Scientist: The target is an HTH luxR-type domain-containing protein from Pseudomonadota, possibly just one domain of it.

Target sequence: METITRGKWTGHLGMLLAPRELEALLWVAQDLTTKEIARLMEVSPGTVANGIERVIHKLKAKRRMDAVMKAWDQKIISPLALPLPALSPCML

Starting minibinder: MELPSREEIKRAARKIRRMGKEERRRGRAELIYRLAMGEASMSPEERARRKAEIAERKRLVFKVVFELLAEDGEEDQ

In silico complex, binder last:
Amino acid sequence: METITRGKWTGHLGMLLAPRELEALLWVAQDLTTKEIARLMEVSPGTVANGIERVIHKLKAKRRMDAVMKAWDQKIISPLALPLPALSPCML
Amino acid sequence: MELPSREEIKRAARKIRRMGKEERRRGRAELIYRLAMGEASMSPEERARRKAEIAERKRLVFKVVFELLAEDGEEDQ
Repeated sequence: METITRGKWTGHLGMLLAPRELEALLWVAQDLTTKEIARLMEVSPGTVANGIERVIHKLKAKRRMDAVMKAWDQKIISPLALPLPALSPCML
Repeated sequence: MELPSREEIKRAARKIRRMGKEERRRGRAELIYRLAMGEASMSPEERARRKAEIAERKRLVFKVVFELLAEDGEEDQ
């Protein structure tokens, strides 16, 4: 099963979410703003916002952080176990 | 990493509320990650046995996170 990893989270491709949607959700799990996610993914903030809305709809969530919880419950995303200190805030 | 207790979650929420706005973002993300790693550190048998406890902790952490987001406003979204 293919995966992508962003920061401290891994996402599983080929499930409910399209690749861009999954990537955006991994950043949402790390509480990045739409503008920050757009910069990282090199797309417009509007593109990110639309993708997150699709994620919320697909997961039947109330808001983006609820979508994180639901994706985690369905094993679409999982935490990445890292040796300390594998990530720092400046490595985003 | 052990599943955070209800008391640890409440202490974390109080600590996060004392932080500056940008630091609170990191705090919320760290709390979610601690919860997720706590569940991930359990064996399948332990997760099954503690299913109700895990669900309750998820609800508590996300309740705290939603409260903190509301306090910060959602203009960052």

Colleague: All structures and binding outcomes here are model predictions, so experiments might show something different.

Scientist: Up, down or flat: predicted binding after L35V, E39I, L69A and D76Y?

Colleague: Down. Shorter Val35 only grazes target Trp72, Ile39 cannot hydrogen-bond to that ring as glutamate does, and Ala69 lets go of target Met65. Tyr76 gains contacts with target Asp31 and Arg64, apparently too little compensation.

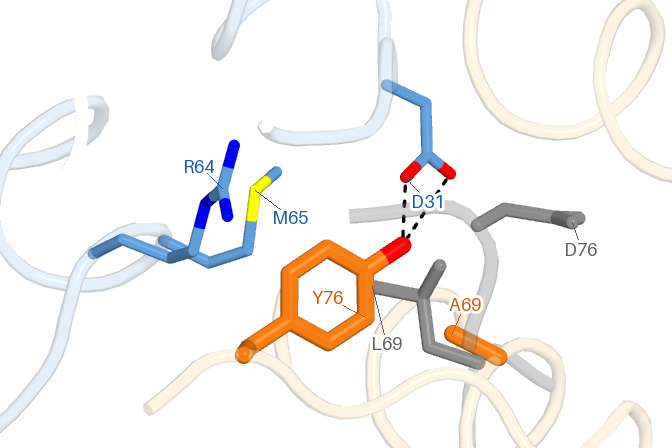
D76Y and L69A near target Asp31, Arg64 and Met65, with old side chains gray, new ones orange and target residues blue. Dashes in these pictures mark polar contacts in a single prediction; a bond that most other predictions lack is treated as absent in the text.

Scientist: True or false: compared with the running best, M1V, I16M, V65I and L69K change predicted binding very little.

Colleague: False; it improves, and all four carry forward. Lys69, in the binder's third helix, still touches target Met65 and adds a salt bridge to target Asp31. That is the likeliest cause, though not isolated, as the other three hardly touch the target.

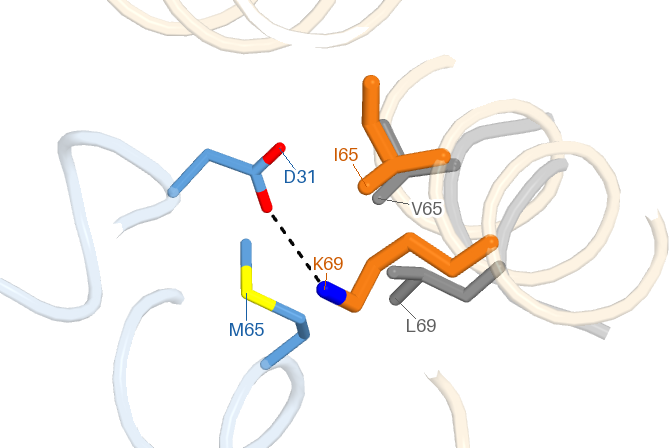
L69K and V65I beside target Asp31 and Met65.

Scientist: Is the K15H, I32V, R34I, M37E variant predicted to bind more tightly than the running best?

Colleague: No, far more weakly, with no reliable pose. In the second helix, Ile32 rests on target Trp9, and Met37 on target Pro79 and Ala81. Shrinking one and charging the other may spoil these nonpolar contacts.

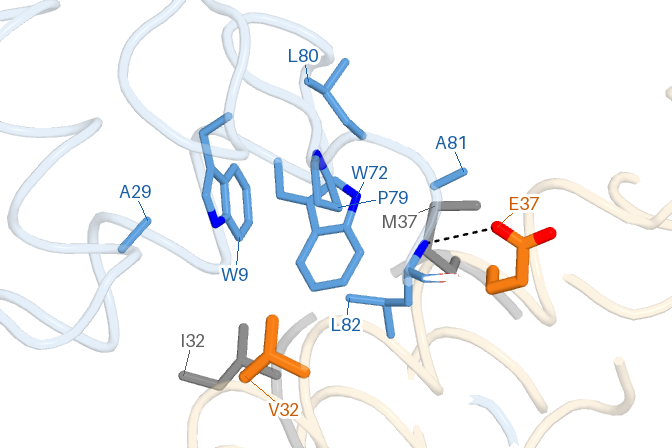
I32V and M37E near target Trp9, Pro79 and Ala81.

Scientist: Which way does predicted binding go after E8V, M19Y, E30K and K58F?

Colleague: Far down, and the placement becomes uncertain. Lys58 lies against target Met69 and Trp72 and pairs with target Asp73. Phenylalanine cannot form that salt bridge, though the other edits may share the blame.

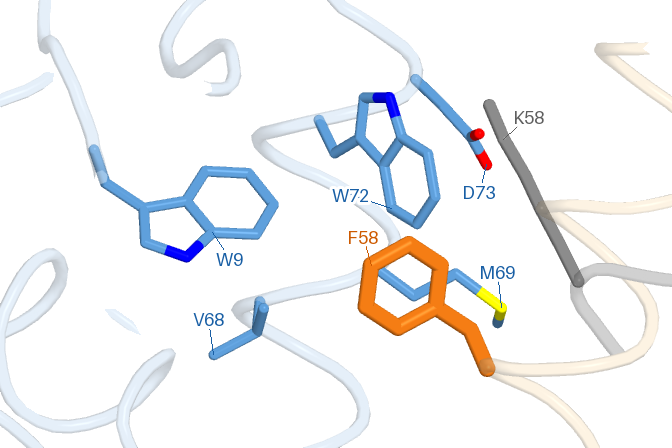
K58F near target Met69, Trp72 and Asp73.

Scientist: True or false: F66R makes little difference to predicted binding.

Colleague: False; it improves, so Arg66 stays. Like phenylalanine, it lies against target Arg63, but now two positive charges sit close, and binder Gln77 loses a backbone hydrogen bond to target Arg64. The contacts don't explain this gain.

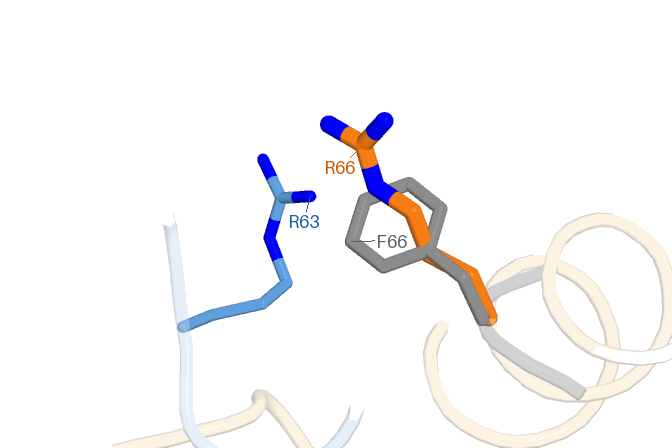
F66R beside target Arg63.

Scientist: Do R28F, M37F, F62V and D76Y tighten predicted binding?

Colleague: No, it is far weaker, without a dependable pose. R28F removes a salt bridge to target Asp31, and valine probably cannot replace Phe62 across target Met65, Val68, Met69 and Trp72. The other edits also alter contacts, with target Pro79 and Arg63.

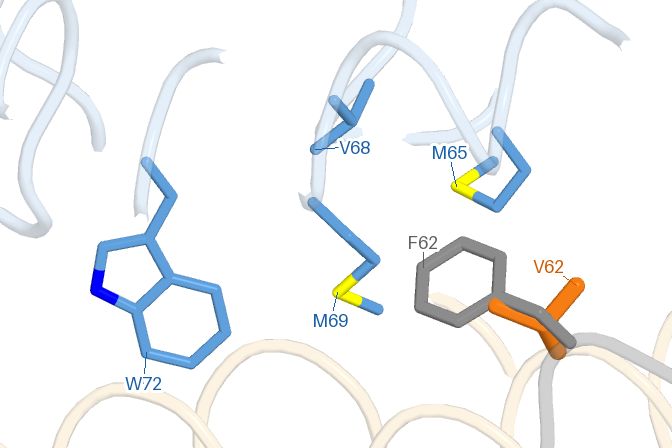
F62V facing target Met65, Val68, Met69 and Trp72.

Scientist: Up, down or flat for A36Q with E39I?

Colleague: Far down in the prediction, with no settled pose. Binder Ala36 nestles among target Trp9, Trp72 and Pro79, where glutamine may not fit. Isoleucine also gives up Glu39's hydrogen bond to target Trp72.

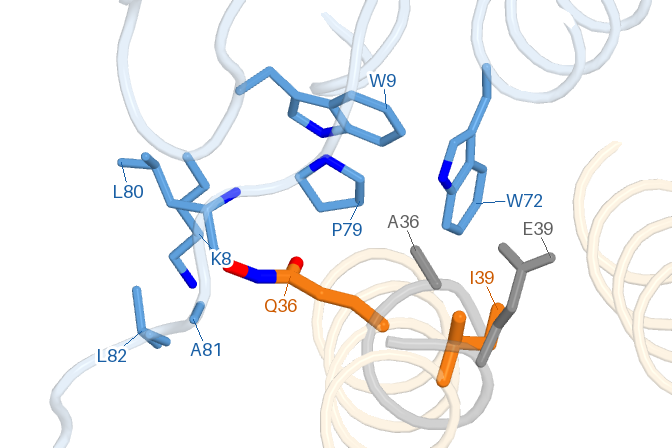
A36Q and E39I near target Trp9, Trp72 and Pro79.

Scientist: True or false: R25N with E39P leaves predicted binding much as it is.

Colleague: False; it deteriorates sharply, and the pose is uncertain. Arg25 reaches target Glu36 and the backbone of target Asp31, whereas asparagine is short and uncharged. Proline cannot keep the hydrogen bond to target Trp72 and may distort the helix.

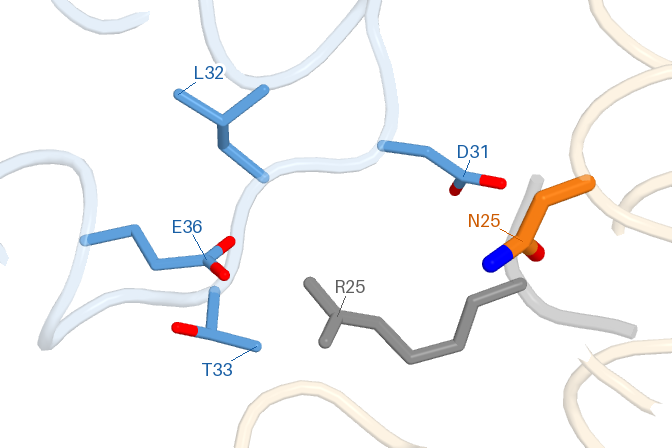
R25N near target Asp31 and Glu36.

Scientist: Is tighter binding expected from L35E with M37L?

Colleague: No, much weaker, and no convincing pose emerges. L35E puts a charge where leucine covers target Trp72, which seems costlier than swapping one nonpolar residue for another against target Pro79. Neither edit is tested alone.

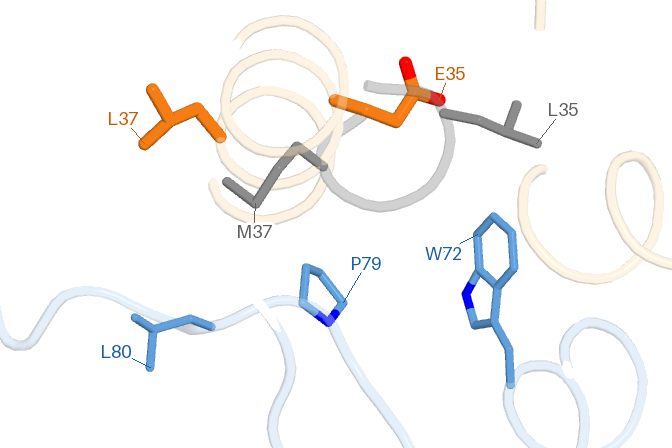
M37L and L35E near target Trp72 and Pro79.

Scientist: Where does A36W send predicted binding?

Colleague: Far down, with no trustworthy placement. This single edit suggests that the space among target Trp9, Trp72 and Pro79 suits alanine's methyl group but has no room for a large ring, even a hydrophobic one.

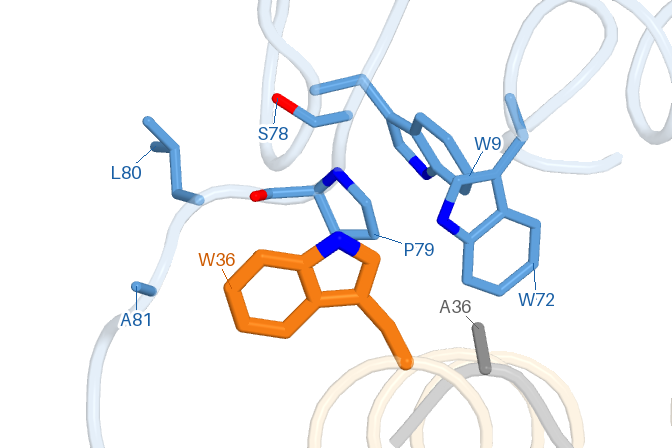
A36W among target Trp9, Trp72 and Pro79.

Scientist: True or false: L35I, A36D, K58G and F62R have little predicted effect.

Colleague: False; binding deteriorates greatly and the pose is unresolved. All four original residues touch target Trp72. Asp36 and Arg62 bring charges to nonpolar sites, and Gly58 cannot pair with target Asp73, so several causes are plausible.

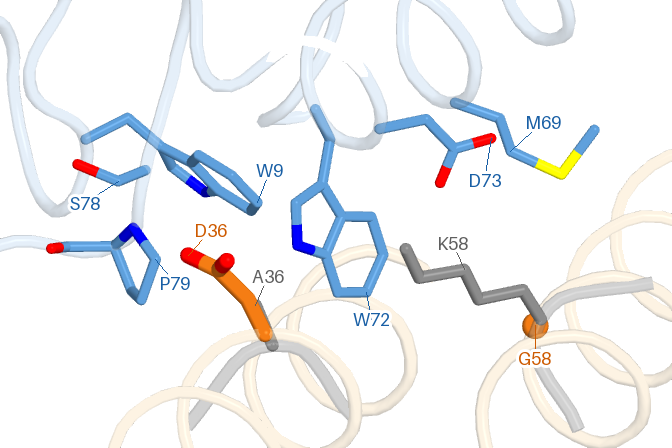
A36D and K58G near target Trp9, Trp72, Asp73 and Pro79.

Scientist: Does the F62I, I65A variant bind more tightly in the model?

Colleague: No, far more weakly, and the binder shifts. Ile62 keeps target Met69 but loses target Met65, Val68 and Trp72, while Ala65 loses only a glancing touch on target Met65. The broad aromatic ring probably matters more.

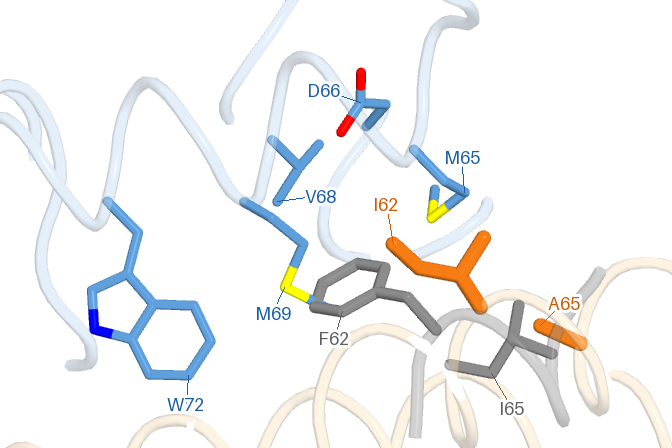
F62I and I65A near target Met65, Val68, Met69 and Trp72.

Scientist: Up, down or flat after R34M and V64M?

Colleague: Up in the prediction, and both carry forward. Met34 settles against target Leu87, where arginine has no lasting contact. Binder Lys15 and Met16 also gain target Cys90, and Lys15 hydrogen-bonds to target Leu92's backbone. Met64 stays clear of the target, so a better hold on the target's tail is the likely reason.

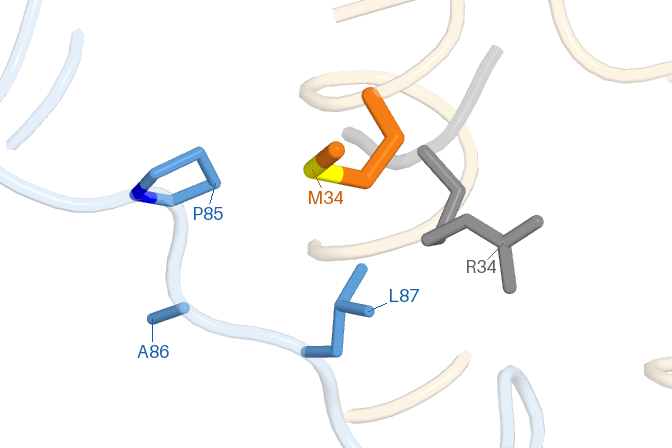
R34M beside target Pro85, Ala86 and Leu87.

Scientist: True or false: K69A scarcely alters predicted binding.

Colleague: False; it deteriorates sharply. The salt bridge from Lys69 to target Asp31 goes, as do those from binder Arg28 to target Asp31 and binder Arg25 to target Glu36. New contacts elsewhere don't compensate. The lysine seems to steady this whole charged cluster.

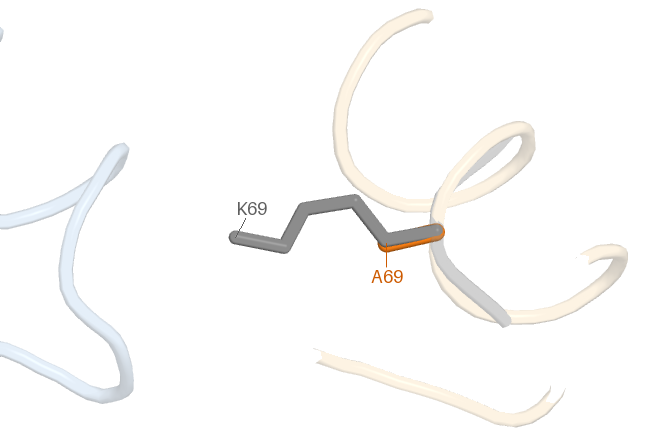
K69A, with no target residue close enough to be drawn.

Scientist: Do G38A, S41R, V61A and E71L give tighter predicted binding?

Colleague: No, it is essentially unchanged, and they are not kept. None of the original residues has a steady target contact, and among the replacements only Arg41 brushes the target, at Leu82 and Leu84.

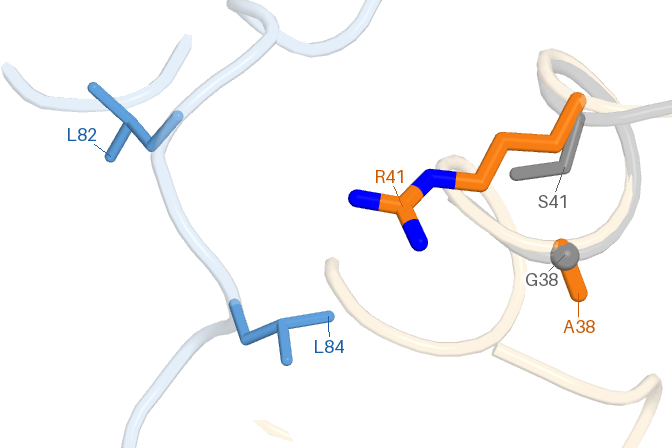
S41R and G38A near target Leu82 and Leu84.

Scientist: And which way for E30D, L35Y, A36D and Q77L?

Colleague: Far down in the prediction, with no reliable pose. Asp36 again puts charge among the target's rings, Tyr35 adds bulk by target Trp72, and shorter Asp30 may miss Glu30's partner, target Lys8. Gln77 binds target Arg64 through its backbone in the running best, so that edit is less suspect.

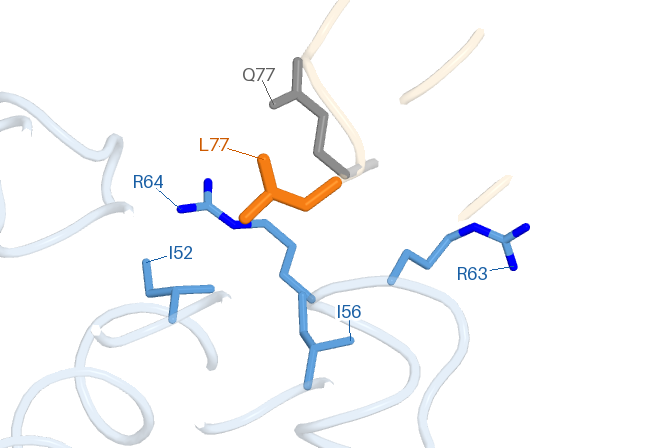
Q77L near target Arg63 and Arg64.

Scientist: Which design is best overall?

Colleague: The one carrying M1V, I16M, R34M, V64M, V65I, F66R and L69K. It is predicted to bind far better than the start, with a confidently modelled interface.

Final sequence: VELPSREEIKRAARKMRRMGKEERRRGRAELIYMLAMGEASMSPEERARRKAEIAERKRLVFKMIRELKAEDGEEDQ

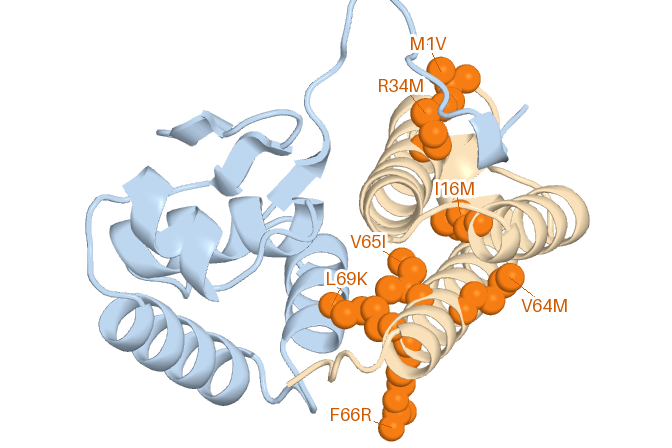
The final complex, with the target pale blue, the binder pale orange and side chains that differ from the start as orange spheres.

Scientist: What does this target want from a binder?

Colleague: The predictions favor a close nonpolar fit around target Trp9, Trp72 and Pro79: tiny Ala36, flanked by Ile32, Tyr33, Leu35 and Met37, with aromatic Phe62 spanning target Met65 to Trp72. Methionines at binder positions 16 and 34 suit the target's tail.

Around that core, they favor long, positive Arg25, Arg28 and Lys69 facing target Asp31 and Glu36, and Lys58 facing target Asp73. Binder Glu30 pairs with target Lys8, and Glu39 hydrogen-bonds to target Trp72. Arg66 is preferred to phenylalanine, for unclear reasons.

They disfavor bulk at binder position 36 and alanine at 69, both shown by single edits. Combined edits also warn against charging the nonpolar core, shrinking Phe62 or removing the salt bridges.